User: The target is a bacterial arginine repressor: MSSVTARRAKAISLIKAGLIHSQSDLVKQLKKAGFAVTQATASRDLEEIGAVRGRSSSGESVYKISNSDDESISRTMPVPSDLIISVEASGNLAVVRTPPGGAQLLASSLDHSGISEIIGTIAGDDTVLVVSRKATGGAQLAKELLAYGGIKRSGRGSK

The starting design is a 65-residue minibinder: SYYLTVFDKGGFTLEIEVPPRASEAEATRAVREALARQGRLPYDPAVIRAMVRFVFWFIEELERQ

Co-folded model of the target and the binder:
Amino acid sequence: MSSVTARRAKAISLIKAGLIHSQSDLVKQLKKAGFAVTQATASRDLEEIGAVRGRSSSGESVYKISNSDDESISRTMPVPSDLIISVEASGNLAVVRTPPGGAQLLASSLDHSGISEIIGTIAGDDTVLVVSRKATGGAQLAKELLAYGGIKRSGRGSK
Amino acid sequence: SYYLTVFDKGGFTLEIEVPPRASEAEATRAVREALARQGRLPYDPAVIRAMVRFVFWFIEELERQ
Repeated sequence: MSSVTARRAKAISLIKAGLIHSQSDLVKQLKKAGFAVTQATASRDLEEIGAVRGRSSSGESVYKISNSDDESISRTMPVPSDLIISVEASGNLAVVRTPPGGAQLLASSLDHSGISEIIGTIAGDDTVLVVSRKATGGAQLAKELLAYGGIKRSGRGSK
Repeated sequence: SYYLTVFDKGGFTLEIEVPPRASEAEATRAVREALARQGRLPYDPAVIRAMVRFVFWFIEELERQ
């Protein structure tokens, strides 16, 4: 069992218990649990587990989990279609171009969008590589991603 | 005020304070002010709009509780 897996499992438990009000809280609680963590590590853990910041019924700000196992987060994250300038398929990849600085935000959205065909994303500054589950699935992913933006299909001279 | 966190895939977090029932213009100003506090370069307007869309999405999720 890796320490990352154990740390993230503990983070999930703490968040579900309503104990985490900030990244600093998460760092403190994980350190109490025996993990060596930094704020950068905690930030990556929160992103990986799909945590979002919410408000408890008492008005207190808390982190909540947006994955399928947390009933308090009932909606998937929207895909920000304004960030999709173009999409080109290559084998199992859909290569998405974004405005400068948009790739990391778009990739995070895609990872939490519930699109089951996506097995992962890699983002630079203005480019996202979206990896299809299927060896030739890049074309279908490109079609679906363009549909989010209302962008004409790129299969003709729309380049 | 609402205290919201927007994440990206690279580990960046942006903590945003937004007034109750903020307009789109108010949310946009809050996002820009939060970016400025972190010394971030100006973002493309489309990126700002995406962040604002997430702000309203997060508020809606908060209010479902």

Where do they meet?

Expert: The binder's first strand lies against target Gln104, Leu105, Ala107 and Ser108. Its second helix covers target Met77, Pro78, Pro80 and Leu83, with salt bridges to Asp82, while a binder loop reaches target Pro99 and Gly101. All structures and binding effects here are computed, not measured.

User: Each step is compared with the incumbent, the best design so far. What does Thr5Arg do to binding?

Expert: Nothing notable; predicted binding holds steady. On the first strand, threonine grazes target Arg53 and Tyr63. Arginine rests against target Val52, but binder Phe58 loses that same contact, and binder Glu15 loses its salt bridge to target Arg53. Gains and losses may cancel, and threonine stays.

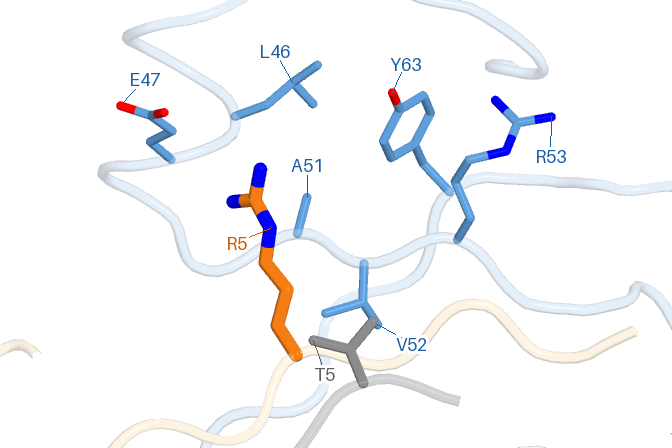
Thr5Arg near target Val52, Arg53 and Tyr63, with the old side chain gray, the new one orange and target residues blue. The close-ups each come from a single predicted structure, whose polar contacts are dashed; a bond that most other predictions lack is treated as absent in the text.

User: Were the binder to carry Glu61Leu, how would it fare?

Expert: Likely on par with the incumbent, which stays. On the second helix, glutamate lies against target Arg75, whereas leucine only brushes Val52, Lys64 and Ser66. Binder Tyr2 and Trp57 pick up contacts with target Ser56 and Ser66, respectively, without a net predicted benefit.

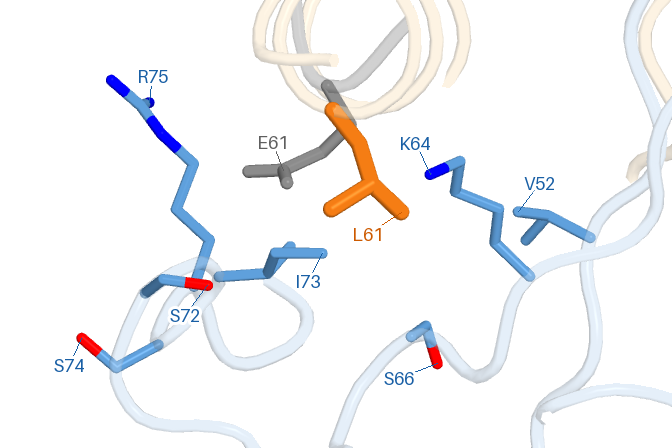
Glu61Leu with target Val52, Lys64, Ser66 and Arg75.

User: Is Thr13Ile expected to keep, gain or lose binding?

Expert: It is expected to keep it. This second-strand position trades a glancing contact with target Ser43 for one with Leu105, and binder Glu15 loses its salt bridge to target Arg53. Extra hydrophobic surface probably offers little with so little contact. The incumbent stands.

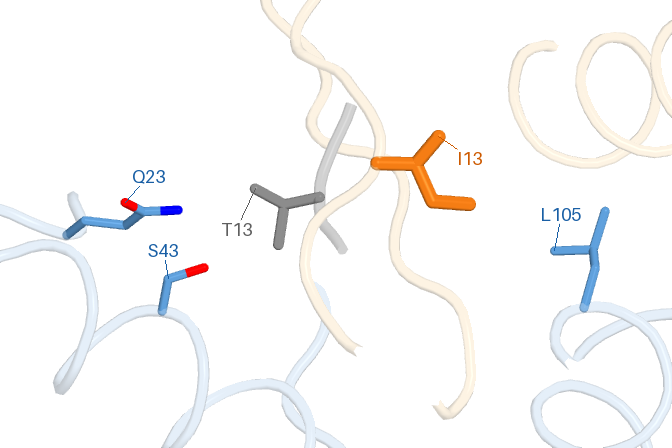
Thr13Ile with target Gln23, Ser43 and Leu105.

User: Is the interaction likely to be reinforced by Ala50Asp?

Expert: No, it is predicted to be undermined. Alanine on the second helix sits against target Pro80 and Leu83. The variant cannot be placed reliably, so its contacts are unknown. Plausibly, a carboxylate is unwelcome on this nonpolar patch near the target's acidic Asp82. Alanine stays.

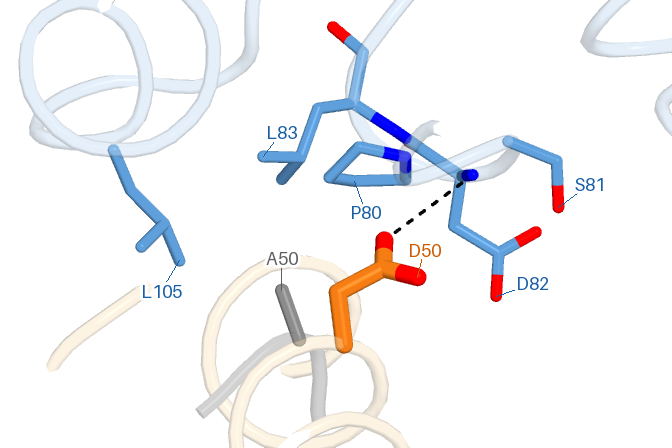
Ala50Asp with target Pro80, Asp82 and Leu83.

User: Should Tyr43Gln + Asp44Tyr go into affinity maturation?

Expert: Optional; predicted binding seems unaffected. In the binder loop, Tyr43 touches target Gly101, while glutamine finds no lasting partner. Tyrosine at 44 keeps aspartate's contact with target Pro99 and adds Pro100. The replacements may offset each other, and neither is carried forward.

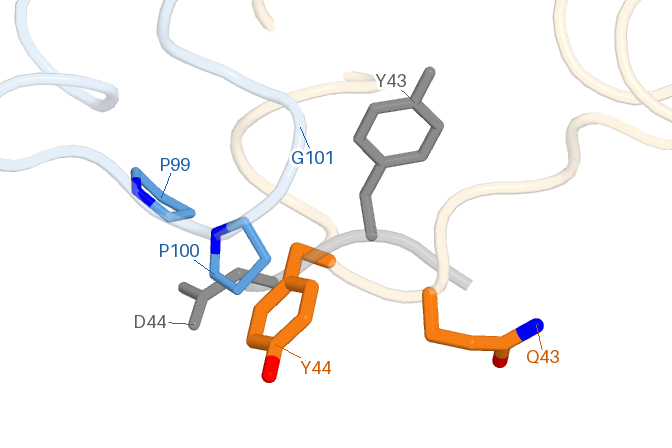
Tyr43Gln + Asp44Tyr with target Pro99, Pro100 and Gly101.

User: What does Asp8Lys do to binding?

Expert: It strengthens predicted binding, giving a new incumbent. The first-strand aspartate lies against target Gln104 and Leu105. Lysine instead forms a salt bridge with target Asp69, and its backbone hydrogen-bonds to Ser68. The binder shifts, bringing its Phe7 onto target Gln104, Leu105 and Ser108.

The charge pairing and aromatic packing may outweigh the losses: the salt bridges of binder Glu15 and Arg49, and the backbone-to-backbone hydrogen bond between binder Lys9 and target Gln104.

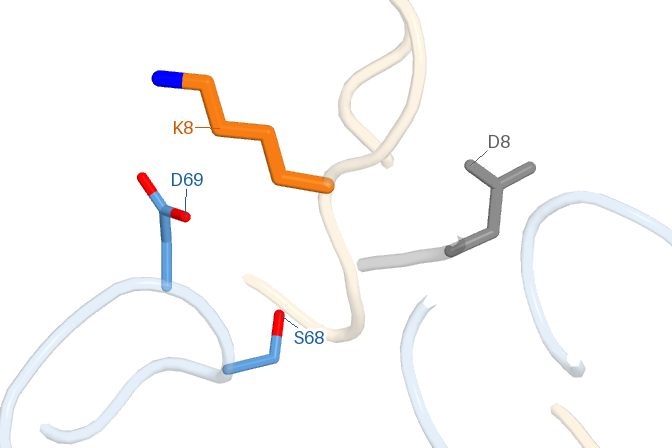
Asp8Lys with target Ser68 and Asp69, the old binder overlaid on the new pose.

User: How would the binder fare with Ala46Leu?

Expert: Likely level with the incumbent. Alanine on the second helix skims target Leu83, and even the larger leucine only skims Asp82 and Leu83, suggesting a peripheral position. Binder Trp57 gains contact with target Thr76, but the replacement is not kept.

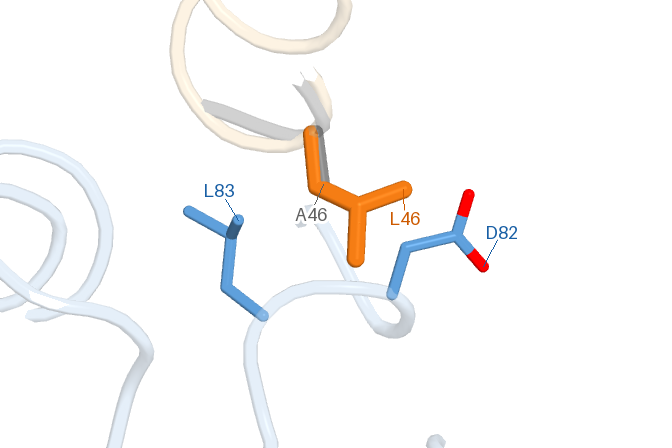
Ala46Leu with target Asp82 and Leu83, the old binder overlaid on the new pose.

User: Would Thr5Phe keep, gain or lose binding?

Expert: It is predicted to lose binding, so threonine stays. In the incumbent's pose, binder Thr5 rests against target Asn67. Phenylalanine makes no stable contact, and the backbone of binder Lys9 loses its hydrogen bond to target Gln104. A rigid ring may be harder to accommodate than the flexible arginine tolerated in the starting design.

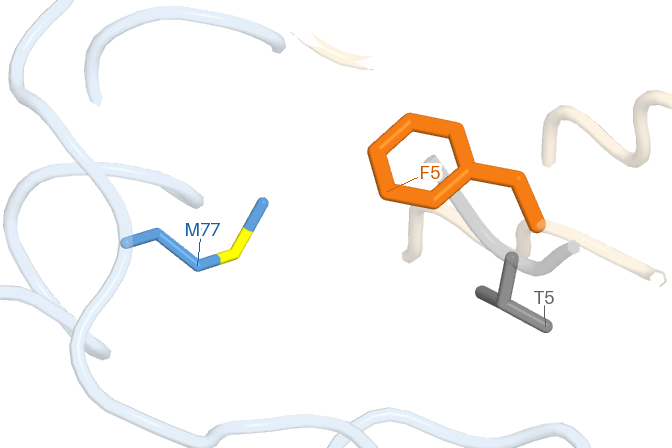
Thr5Phe with target Met77, the old binder overlaid on the new pose.

User: Is Phe7Asn likely to reinforce the interaction?

Expert: No, it is predicted to undermine it severely. Phenylalanine lies across target Gln104, Leu105 and Ser108. In a shifted pose, asparagine instead hydrogen-bonds to the backbone of target Glu47 and Ala51. Binder Phe12 and Phe58 also lose contact with target Gln104 and Met77, respectively.

Gains elsewhere, including a salt bridge from binder Arg49 to target Asp82, do not compensate. A small amide probably cannot replace the ring's broad surface against the target helix, and Phe7 stays.

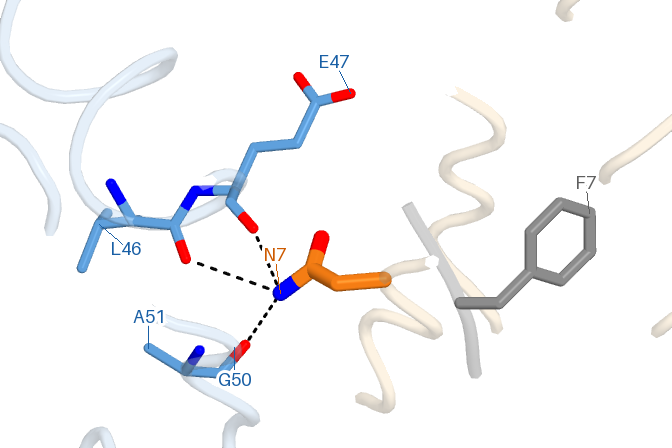
Phe7Asn with target Glu47, Gly50 and Ala51, the old binder overlaid on the new pose.

User: Does Asp44Ala belong in affinity maturation?

Expert: It is optional; computed binding is about the same. Aspartate touches target Pro99, while alanine, with the binder repositioned, makes a backbone-to-backbone hydrogen bond with Pro100. The backbone of binder Lys8 also gains a bond to target Ser108. The carboxylate appears dispensable, but the incumbent stands.

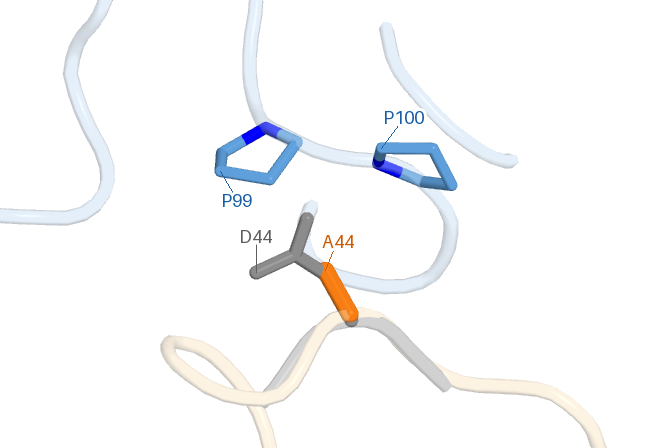
Asp44Ala with target Pro99 and Pro100, the old binder overlaid on the new pose.

User: What does Arg40Ser do to binding?

Expert: It weakens predicted binding. Arginine reaches from the binder loop to hydrogen-bond with target Gln104, and serine, presumably too short, has no consistent partner. The pose moves, and despite new contacts elsewhere, binder Phe54 leaves target Ser109 and binder Phe58 leaves target Met77. Arginine is retained.

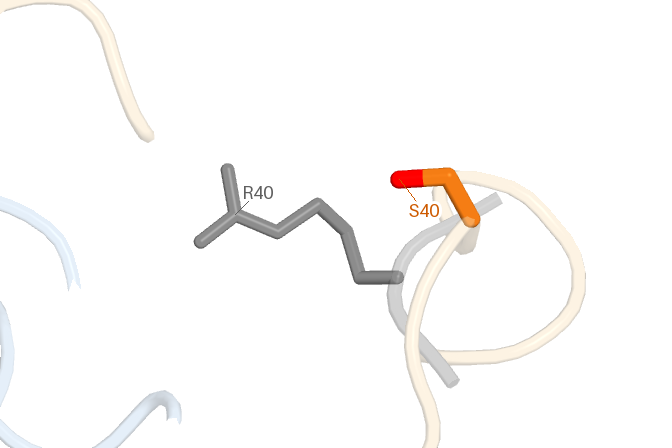
Arg40Ser, the old binder overlaid on the new pose, with no target residue close enough to draw.

User: Were the binder to carry Leu62Ala, how would it compare?

Expert: Likely on par with the incumbent, which remains. Near the end of the second helix, leucine grazes target Val52; after a shift in pose, alanine grazes Asn67. Neither side chain seems to contribute much.

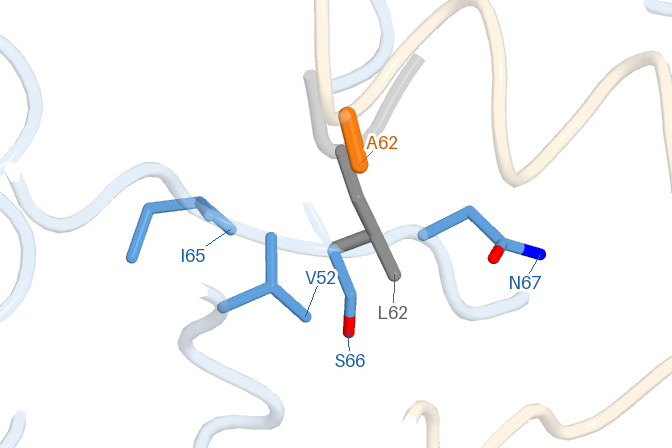
Leu62Ala with target Val52 and Asn67, the old binder overlaid on the new pose.

User: Is Tyr43Val + Phe54Arg expected to keep, gain or lose binding?

Expert: It is expected to gain a great deal, and becomes the incumbent. On the second helix, Phe54 contacts target Met77, Pro78, Pro80, Leu105 and Ser109. Arginine keeps Met77, Leu105 and Ser109 and adds a hydrogen bond to that serine. Its hydrocarbon stem and polar tip may suit this mixed surface.

In the loop, valine gives up tyrosine's contact with target Gly101 and just brushes Pro100. As the pose shifts, the backbones of binder Asp44 and Lys8 gain hydrogen bonds to target Pro100 and Ser108, respectively. Neither replacement appears alone, so the credit belongs to the pair.

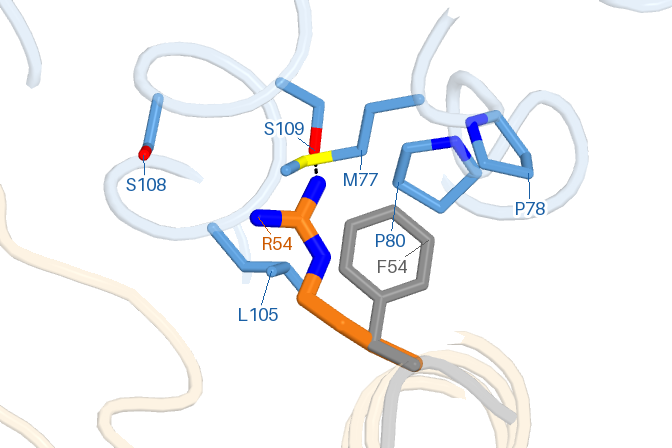
Phe54Arg with target Met77, Pro78, Pro80, Leu105 and Ser109.

User: Is the interaction likely to be reinforced by Pro42Tyr?

Expert: Yes, it is predicted to be reinforced, and tyrosine joins the incumbent. The loop proline has no lasting target contact, and tyrosine only grazes target Pro100. The pose shifts, and binder Arg54 loses its packing against target Ser109 while keeping the hydrogen bond. These contacts do not explain the gain; relaxing proline's constraint on the backbone is one possibility.

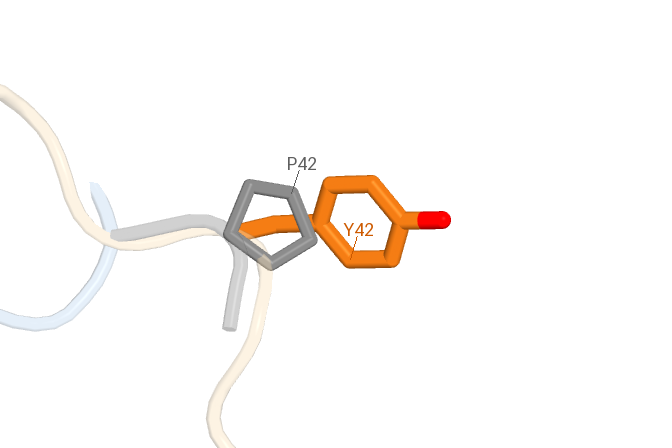
Pro42Tyr, the old binder overlaid on the new pose, with no target residue close enough to draw.

User: Should Leu62Gln go into affinity maturation?

Expert: Optional; modelled binding seems unaffected. Binder Leu62 now lies against target Lys64 and hydrogen-bonds to it through its own backbone. Glutamine, in a shifted pose, holds neither contact, suggesting that they matter little. The incumbent stays.

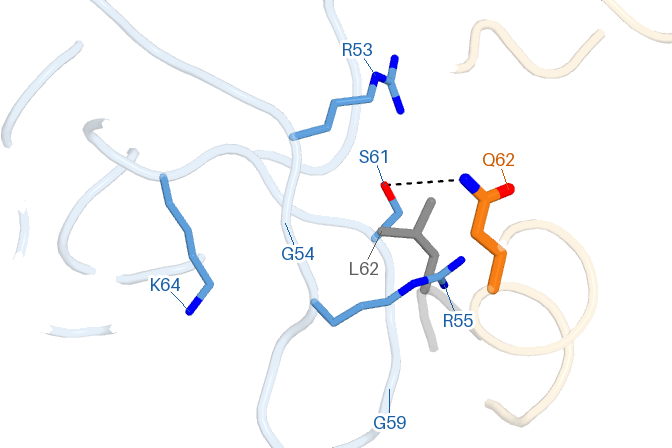
Leu62Gln with target Gly54, Arg55 and Lys64.

User: What does Leu62Asp do to binding?

Expert: Nothing notable is predicted. The pose moves again, and aspartate gives up the contacts with target Lys64 without settling on another partner. Leucine stays, although the position appears to tolerate small, polar and acidic side chains alike.

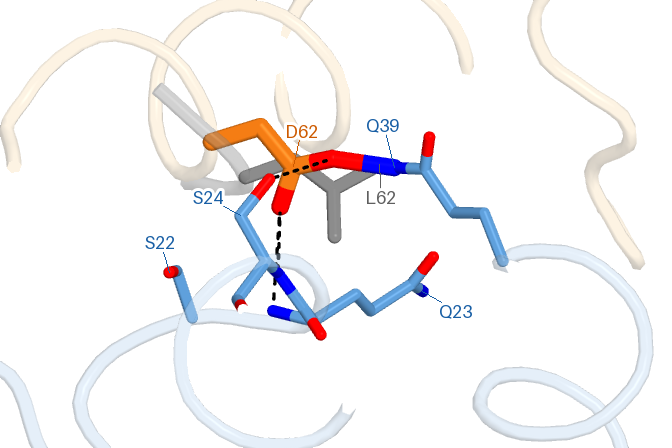
Leu62Asp with target Ser22, Gln23, Ser24 and Gln39, the old binder overlaid on the new pose.

User: How would the binder fare with Lys9Tyr + Trp57Phe?

Expert: Likely far worse than the incumbent, so neither is kept. On the first strand, Lys9 lies along target Gln104, Ala107 and Ser108, forms a salt bridge with Asp111, and hydrogen-bonds to Thr121 and Gln104. Tyrosine contacts only target Gly101. On the second helix, phenylalanine keeps tryptophan's contacts with target Met77 and Pro78, trading Ile73 for Arg75 and Thr76.

The pose shifts, adding contacts with target Asp82 but costing binder Lys8, Arg40 and Asp44 their hydrogen bonds. Losing lysine's polar network is a plausible cause, though the two effects cannot be separated.

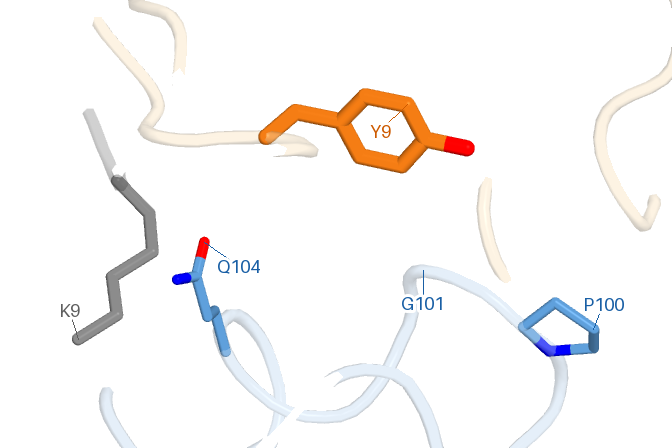
Lys9Tyr with target Pro100, Gly101 and Gln104, the old binder overlaid on the new pose.

User: Which design is best overall?

Expert: The one carrying Asp8Lys + Pro42Tyr + Tyr43Val + Phe54Arg. It is predicted to bind far better than the start, with a confidently modelled interface: SYYLTVFKKGGFTLEIEVPPRASEAEATRAVREALARQGRLYVDPAVIRAMVRRVFWFIEELERQ

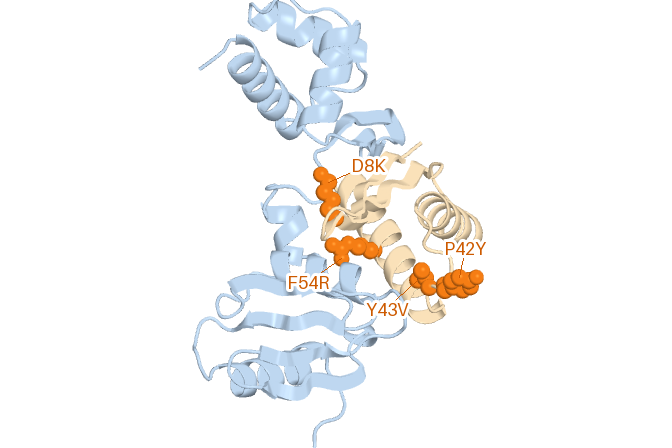
The final complex, with the target pale blue, the binder pale orange and side chains that differ from the start as orange spheres.

User: What does this target want from a binder?

Expert: On the binder's first strand, the predictions favor aromatic Phe7 against target Leu105 and its neighbors, lysine over aspartate at 8, and probably Lys9 reaching target Asp111 and Thr121. In the loop, they favor a long hydrogen-bond donor, Arg40, for target Gln104, and tyrosine over proline at 42.

On the second helix, they favor small, nonpolar Ala50 against target Leu83, and Arg54 spanning target Met77, Leu105 and Ser109, assessed only together with valine at binder position 43. Binder Val47, Trp57 and Phe58 supply nonpolar packing, and Arg53 pairs with target Asp82, though no step isolates their contributions.

The predictions disfavor a small polar residue at binder position 7 or 40, an acid at 50, phenylalanine at 5, and Lys9Tyr + Trp57Phe. The replacements at 13, 44, 46, 61 and 62 make little computed difference.